This handout concerns the DUF2383 domain-containing protein from Gammaproteobacteria, the target of a 68-residue minibinder.

Target sequence: MSGVSHNAPPPMSVTASRFCNPACLPKHGFACCAARQEPLMTDSLTSLSDLLEISRDGVDFFEHASQSVDDKRLRALFSQLAKTKASLAENLSEAVTTKSGRKGKASGPVAEFQKTYASLSSGLHKADVAQIDQLEQTEDRLHSRFHELVMDRDQTFVVRVLAKQYLAKVDPLHREIRARKRSLS

Starting binder sequence: MTLAEMIDQFIDASAFAGRKAEKLKRMYENGASAEDVREAIEDLASLSPSIRDLIEEMIEQLEEDLRA

A model of the two together, with the target as the first chain:
Amino acid sequence: MSGVSHNAPPPMSVTASRFCNPACLPKHGFACCAARQEPLMTDSLTSLSDLLEISRDGVDFFEHASQSVDDKRLRALFSQLAKTKASLAENLSEAVTTKSGRKGKASGPVAEFQKTYASLSSGLHKADVAQIDQLEQTEDRLHSRFHELVMDRDQTFVVRVLAKQYLAKVDPLHREIRARKRSLS
Amino acid sequence: MTLAEMIDQFIDASAFAGRKAEKLKRMYENGASAEDVREAIEDLASLSPSIRDLIEEMIEQLEEDLRA
Repeated sequence: MSGVSHNAPPPMSVTASRFCNPACLPKHGFACCAARQEPLMTDSLTSLSDLLEISRDGVDFFEHASQSVDDKRLRALFSQLAKTKASLAENLSEAVTTKSGRKGKASGPVAEFQKTYASLSSGLHKADVAQIDQLEQTEDRLHSRFHELVMDRDQTFVVRVLAKQYLAKVDPLHREIRARKRSLS
Repeated sequence: MTLAEMIDQFIDASAFAGRKAEKLKRMYENGASAEDVREAIEDLASLSPSIRDLIEEMIEQLEEDLRA
């Protein structure tokens, strides 16, 4: 387990025209789109409060979807996602409660997630592949933010562990949802 | 990270585990099902690998500090 933080040399290179993308990108995992490179790391405390709120909205969404979608397997998977998100929200709330007090309502990312969940909730009773795709894209963005928490040395140990446990629990569920989507299309 | 910072993180992790244990105790005393109690025990136990890793890092940091 030792040595993880010491093995990150900067990947700077003068050979910009001869960039070896295929061999580097698949193995790095962190070198995907620019969306991961900067934004959320500077707003860690605000981002935790936002992630807590988004997770609670996710519980409400997946509980509703688990009762309304017409596919029995998706109902079970959505119910498990709701449980996983509820457990995260409870544990994260306990870890951060002393700090946040009153929220200032200055969160654009929360509003975007709430809007997307509301749109999906009104339409997702059929197991429509396009709606499931939109849901997976939304969950992928949220997944990336929790992955950033795992790597954030400014976060407490407990918060990083909670994020890691959450990701470990949702990854197989998301794989099963994608597999079920493929069998429905 | 300094050893003092690692000790602070261990204190925080221990307090968090303690709160989970208190919740487990209340649910057991309130007659929760065996399945619910098992899940709560497993949730508490899930912290062990990460806490063990933190303790190992603390030992490694102490050894590094003693060599300086």

Everything said below about structures and binding comes from computer predictions, not laboratory measurements.

## Step 1: Asp12Glu with Phe16Arg

Problem: Both residues lie on the binder's helix 1. What happens when Asp12Glu lengthens an acid while Phe16Arg swaps an aromatic ring for a positive charge?

Solution: The pair is predicted to diminish binding, so the starting design remains the working design. Before the change, the binder's Phe16 packs against target Asn91, Val158 and Leu162, while Asp12 makes only marginal contact with Val158. The variant has no reliably predicted placement, so its new contacts cannot be read. A likely reason is that charged Arg16 suits the nonpolar Val158 and Leu162 poorly, though the pair does not separate the two mutations.

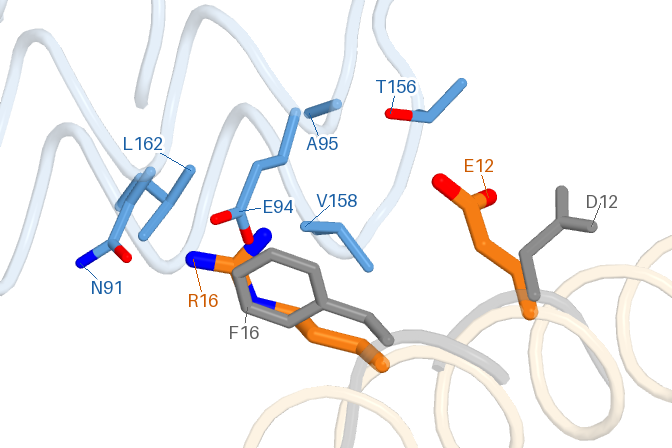
Phe16Arg and Asp12Glu, with the old side chains gray, the new ones orange and target residues blue, including Asn91, Val158 and Leu162. In every panel, a dashed line is a polar contact in that particular model; the description keeps to bonds found in a majority of the models.

## Step 2: Ala17Leu

Problem: Position 17 is also on helix 1. Does a larger nonpolar side chain matter here?

Solution: Ala17Leu scores above the working design and is carried forward. Neither Ala17 nor Leu17 has a steady contact with the target, so any benefit is indirect. The predicted pose shifts, and the binder's Glu39 gains a salt bridge with target Lys83. The contacts alone do not show why the score rises.

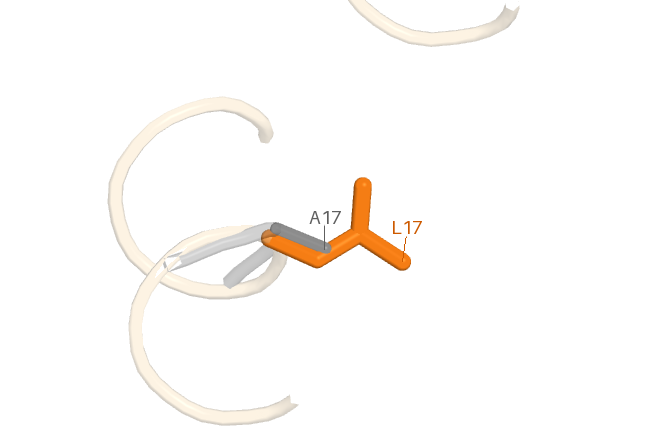
Ala17Leu, with no target residue close enough to be drawn.

## Step 3: Ala13Val

Problem: Ala13 sits one helical turn before Leu17. Is there something to gain from a slightly bulkier nonpolar residue?

Solution: Ala13Val scores level with the working design, which stays unchanged. Ala13 packs on target Phe157; Val13 keeps that contact and adds Val158. The extra contact is probably too small a gain to register.

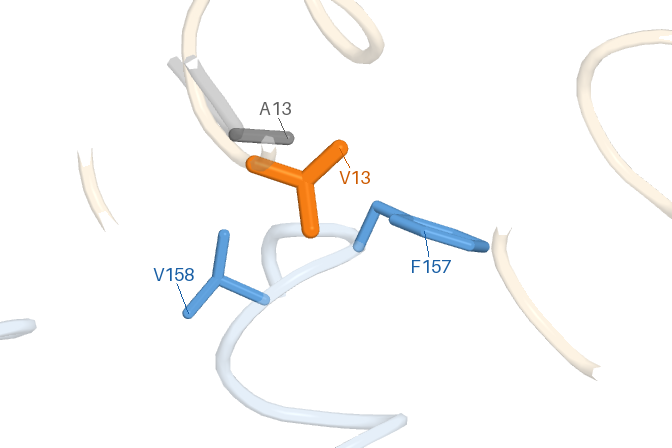
Ala13Val beside target Phe157 and Val158.

## Step 4: Gln9Asn with Asp12Glu

Problem: On helix 1, Gln9Asn shortens a polar side chain and Asp12Glu lengthens an acidic one. Do these conservative changes alter the prediction?

Solution: Together they make no clear difference, and neither is kept. Gln9 packs on target Phe157, and Asn9 touches both Thr156 and Phe157. Residue 12 stays at the edge of Val158 either way. The pose shifts: the binder's Met1 now meets Asp154, and Met6 and Phe10 meet Phe157, but Ala13 loses Phe157, Lys23 loses its salt bridge with Glu94, and Ser46 loses a backbone hydrogen bond to Gln165. These gains and losses may roughly cancel.

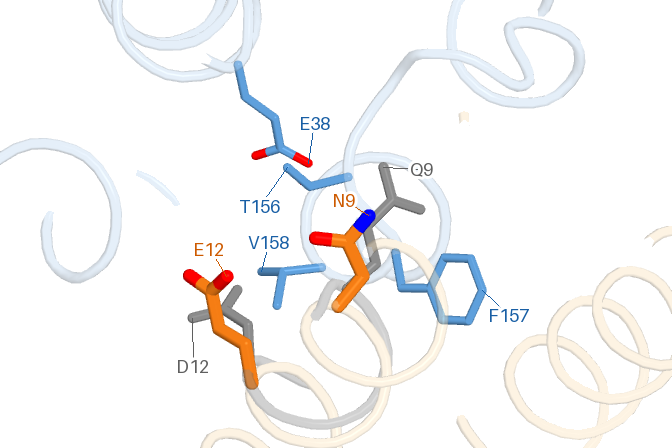
Gln9Asn and Asp12Glu, with target Thr156, Phe157 and Val158 among the residues drawn.

## Step 5: Gln9Tyr with Phe16His

Problem: This step puts an aromatic ring at position 9 and replaces the one at position 16 with a more polar ring. Can helix 1 accept the exchange?

Solution: The double mutant scores far below the working design and is dropped. In the working design, Gln9 packs on target Phe157, and Phe16 packs on Asn91, Glu94, Ala95 and Val158. No dependable pose is predicted for the variant. His16 is more polar than Phe, which may weaken the nonpolar part of this contact, but Gln9Tyr could also contribute.

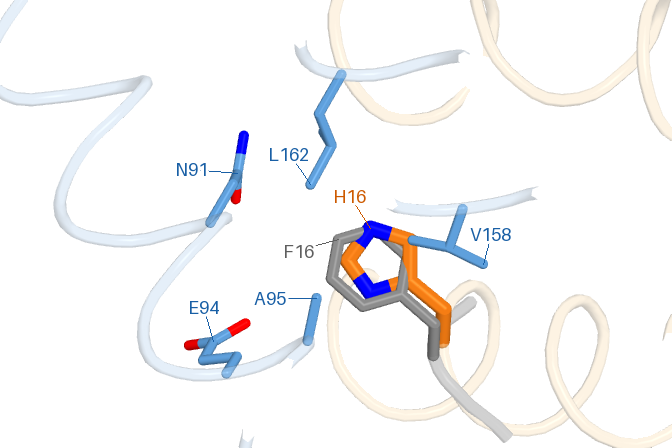
Phe16His near target Asn91, Glu94, Ala95, Val158 and Leu162.

## Step 6: Glu39Ser

Problem: Glu39 lies on helix 2, where Ser is shorter and uncharged. How much does the acid contribute?

Solution: Removing it leaves the score about where it was, and the working design keeps Glu39. The salt bridge to target Lys83 disappears, and Ser39 finds no steady partner. Elsewhere, the binder's Gln9 gains contact with Thr156 and a side-chain hydrogen bond to the backbone of Phe157. The Lys83 salt bridge therefore seems to add little, and it is unlikely to be the main reason Ala17Leu scores well.

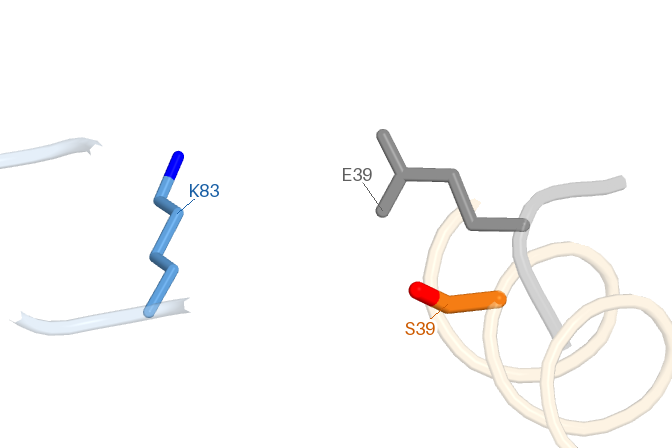
Glu39Ser near target Lys83.

## Step 7: Gln9Val with Phe16Ile

Problem: Both replacements are nonpolar and branched. Is nonpolar character enough at these two helix 1 positions?

Solution: The combination is predicted to diminish binding strongly, so it is not adopted. Gln9 starts on target Phe157, and Phe16 on Asn91, Glu94, Ala95 and Val158; the variant again lacks a trustworthy pose. Ile16 is nonpolar but has no aromatic ring, so the site may need more than greasiness. Gln9Val remains a possible contributor.

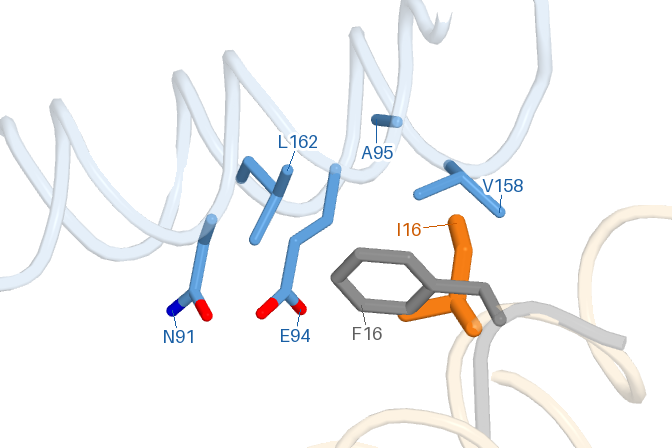
Phe16Ile near target Asn91, Glu94, Ala95, Val158 and Leu162.

## Step 8: Gln9His with Ser14Leu

Problem: Helix 1 receives an aromatic, polar residue at position 9 and a larger nonpolar one at position 14. How does this pair fare?

Solution: It scores above the working design, and both mutations are carried forward. Gln9 packs on target Phe157; His9 packs on Thr156 as well. Position 14 has no steady target contact before or after. The pose shifts, bringing the binder's Met1 to Asp154 and Met6 and Phe10 to Phe157, while Ala13, Phe16 and Ser46 each lose a contact. Similar shifts accompany Gln9Asn with Asp12Glu without a gain, so the contacts do not fully explain this result or divide the credit.

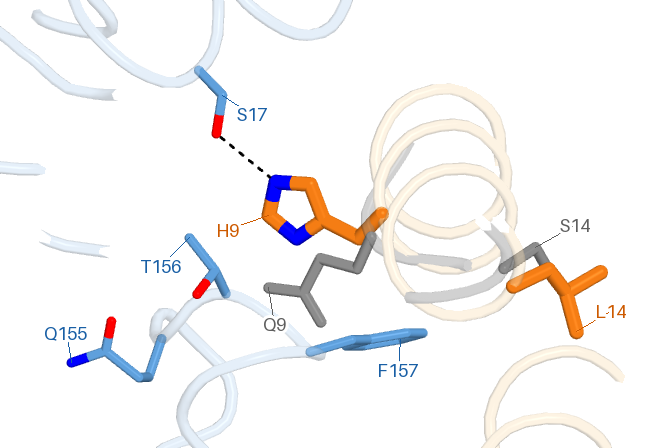
Gln9His and Ser14Leu, with target Ser17, Gln155, Thr156 and Phe157.

## Step 9: Pro49Ser with Ser50Tyr

Problem: These neighbors sit on helix 2. What follows from replacing a proline with a small polar residue and a serine with a large aromatic one?

Solution: The pair scores far above the working design, and both mutations are kept. Residue 49 has no steady target contact in either form. Ser50 packs only on target Val161, whereas Tyr50 reaches Phe19, Val161, Lys164 and Gln165. Nearby, the binder's Leu54 gains Phe19 and Arg160, and Asp53 trades a salt bridge with Lys164 for packing on Arg18. Tyr50's larger aromatic surface plausibly helps, although Pro49Ser is not tested separately.

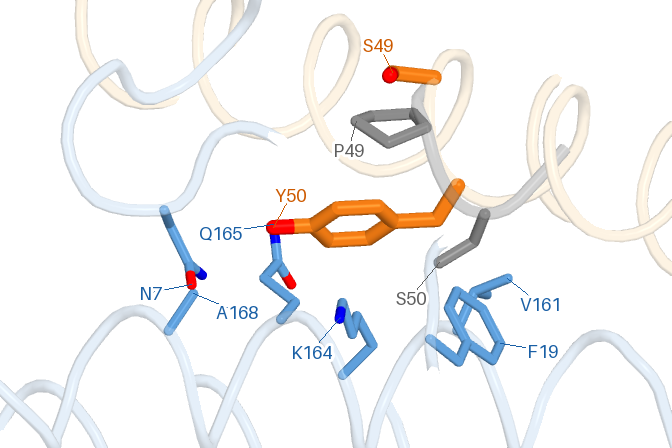
Ser50Tyr and Pro49Ser, with target Phe19, Val161, Lys164 and Gln165 among the residues drawn.

## Step 10: Phe10Gln with Arg52His

Problem: One mutation removes an aromatic ring from helix 1; the other replaces a positively charged residue on helix 2. Does the interface notice?

Solution: Hardly: the score is essentially unchanged, and the working design retains Phe10 and Arg52. Both Phe10 and Gln10 pack on target Phe157. Arg52 lies near the like-charged Arg18, which His52 only grazes. Easing that repulsion could offset the loss of the salt bridge between the binder's Glu57 and target Arg153, but the pair cannot confirm it.

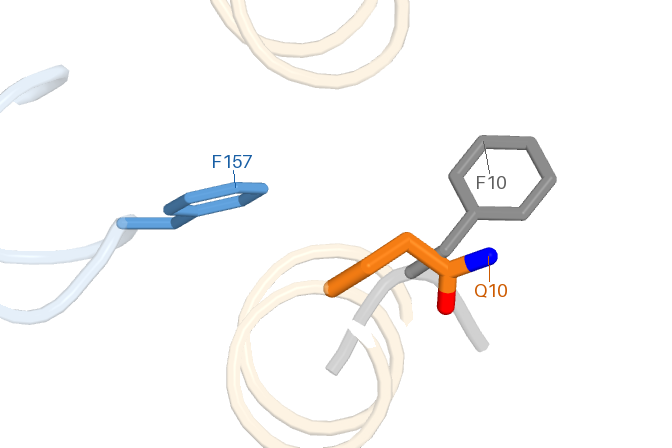
Phe10Gln beside target Phe157.

## Step 11: Leu54Gln with Glu57Gly

Problem: On helix 2, a nonpolar side chain becomes polar and an acidic one is removed. Can the interface do without them?

Solution: The double mutant scores far below the working design and is rejected. Leu54 packs on target Phe19, Phe157, Arg160 and Val161; Gln54 keeps Phe157 and gains a hydrogen bond to Arg160. Glu57 contacts Ser17 and forms salt bridges with Arg153 and Arg160, all absent with Gly57. Losing negative charge beside two arginines is a plausible cause, but the Leu54 change may share the blame.

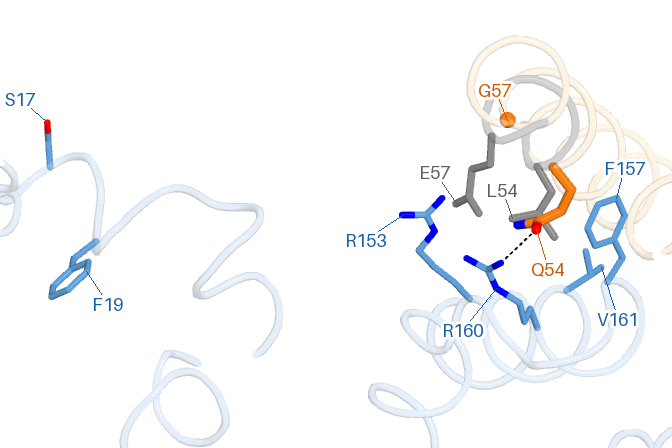
Leu54Gln and Glu57Gly, with target Ser17, Phe19, Arg153, Phe157, Arg160 and Val161.

## Step 12: Ile51Ser with Gln61Lys

Problem: Two more helix 2 positions change: a nonpolar residue becomes small and polar, and a neutral one becomes positive. What is the effect?

Solution: The pair is predicted to diminish binding, leaving the working design as it was. Residue 51 has only a marginal contact with target Val161 before and after. Gln61 lightly meets Arg153, and Lys61 loses that contact. The binder's Tyr50 and Leu54 both lose Phe19, while Asp53 swaps Arg18 for a salt bridge with Lys164. Either mutation could be responsible.

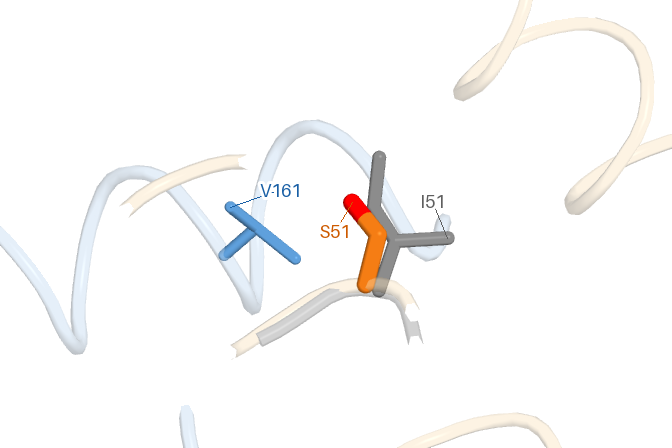
Ile51Ser near target Val161.

## Step 13: Ile51Ser alone

Problem: What does Ile51Ser do when Gln61 stays in place?

Solution: By itself it still scores below the working design, so Ile51 remains. The direct contact with target Val161 stays slight, but the same contacts to Phe19 disappear and Asp53 makes the same swap. Ile51Ser is thus sufficient for a drop; losing nonpolar bulk may disturb its neighbors more than its own contact.

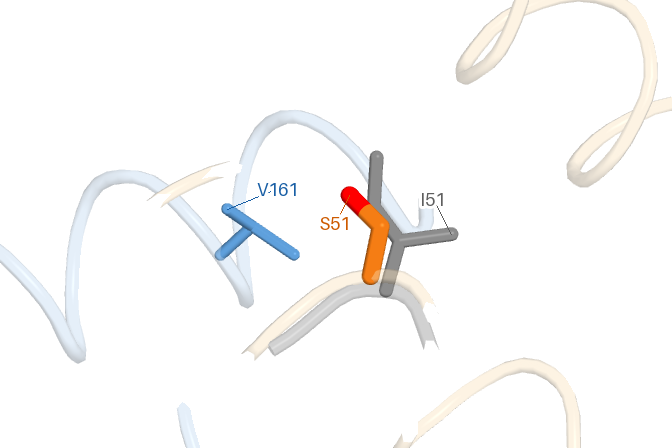
Ile51Ser, tested singly, near target Val161.

## Step 14: Ser48Met with Ile55Leu

Problem: Helix 2 gains a longer nonpolar side chain at 48 and a differently shaped one at 55. Are these positions free to vary?

Solution: The combination scores far below the working design and is not carried forward. Neither position has a steady target contact in either form. Still, the pose shifts: the binder's Met1 loses Asp154 and Met6 loses Phe157, while Ala13 gains Phe157 and Asp36 gains a salt bridge with Lys83. The direct contacts do not reveal which mutation is at fault.

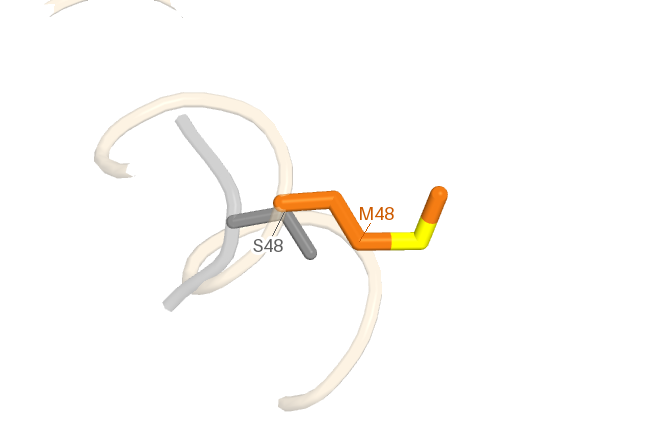
Ser48Met, with no target residue close enough to be drawn.

## Step 15: Leu66Ala

Problem: Leu66 lies near the end of helix 2. Does trimming it matter?

Solution: Leu66Ala scores on a par with the working design, which is left alone. Neither residue steadily touches the target, consistent with a minor role in binding.

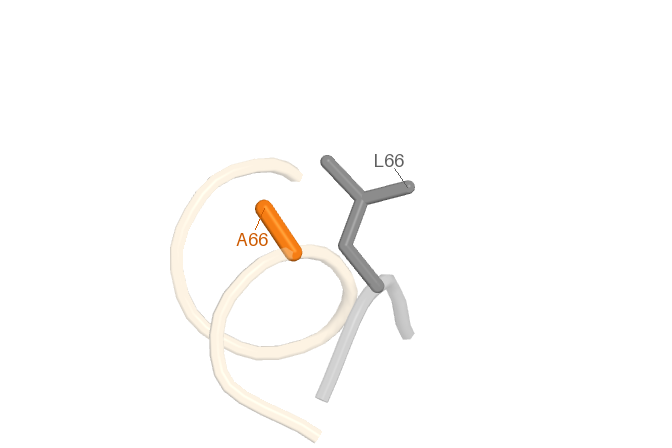
Leu66Ala, with no target residue close enough to be drawn.

## Step 16: Arg19Leu with Asp43Asn

Problem: One charge is removed from each helix. Can neutral side chains take over?

Solution: The pair is predicted to diminish binding severely, and neither mutation is kept. Arg19 barely meets target Glu94, while Leu19 packs on it. Asp43 forms a salt bridge with Lys169 and a backbone hydrogen bond to Gln165; Asn43 has neither. The pose also shifts, costing Met1 and Met6 their contacts. Loss of the acid opposite Lys169 may matter, but Arg19Leu is not ruled out.

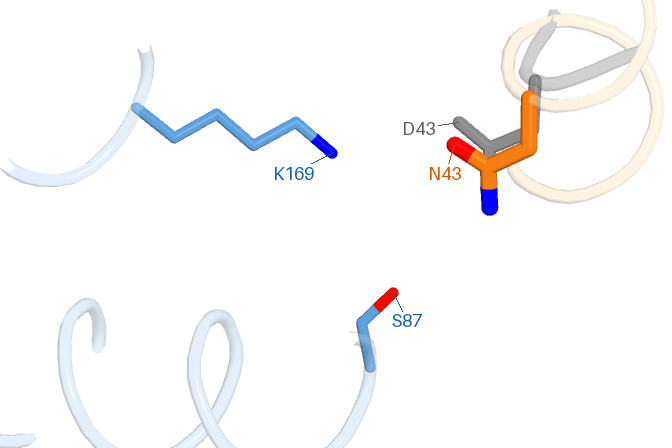
Asp43Asn, with target Ser87 and Lys169.

## What this target wants from a binder

The best design overall is the one reached at step 9, carrying Gln9His, Ser14Leu, Ala17Leu, Pro49Ser and Ser50Tyr. It scores far above the start.

Final binder sequence: MTLAEMIDHFIDALAFLGRKAEKLKRMYENGASAEDVREAIEDLASLSSYIRDLIEEMIEQLEEDLRA

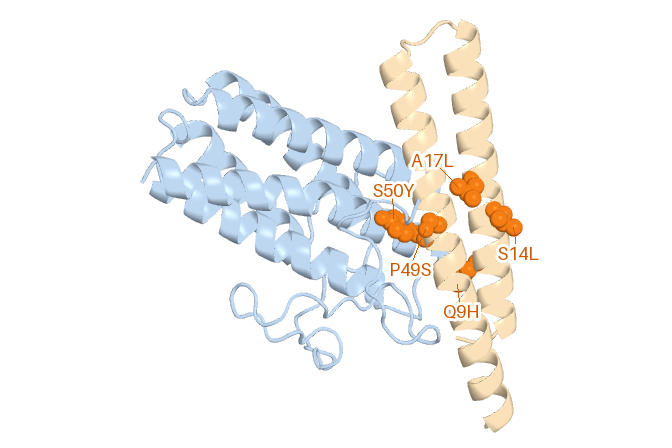
The whole final complex, with the target pale blue, the binder pale orange and the side chains changed from the start shown as orange spheres.

On helix 1, the predictions favor Phe at position 16, against target Asn91, Val158 and Leu162. Arg, His and Ile all accompany losses there, though always alongside a second mutation. Position 9 accepts His and, with little change, Asn; Tyr and Val are tested only when Phe16 is also lost. Positions 10 and 13 look tolerant.

On helix 2, the predictions favor a large aromatic residue at 50, near target Phe19 and Val161, and nonpolar Leu at 54. Ile51 deserves protection despite its slight contact, the clearest single-mutation lesson here. Acids suit the target's basic residues: Glu57 faces Arg153 and Arg160, and Asp43 faces Lys169. The evidence for 43, 50, 54 and 57 comes from paired mutations, so their separate contributions remain uncertain.

What to avoid, then, is replacing Phe16, putting a small polar residue at 51, or stripping acids from the basic patch without compensation. Residues away from the target also need care: Ala17Leu is predicted to help without touching it, while Ser48Met with Ile55Leu is predicted to hurt.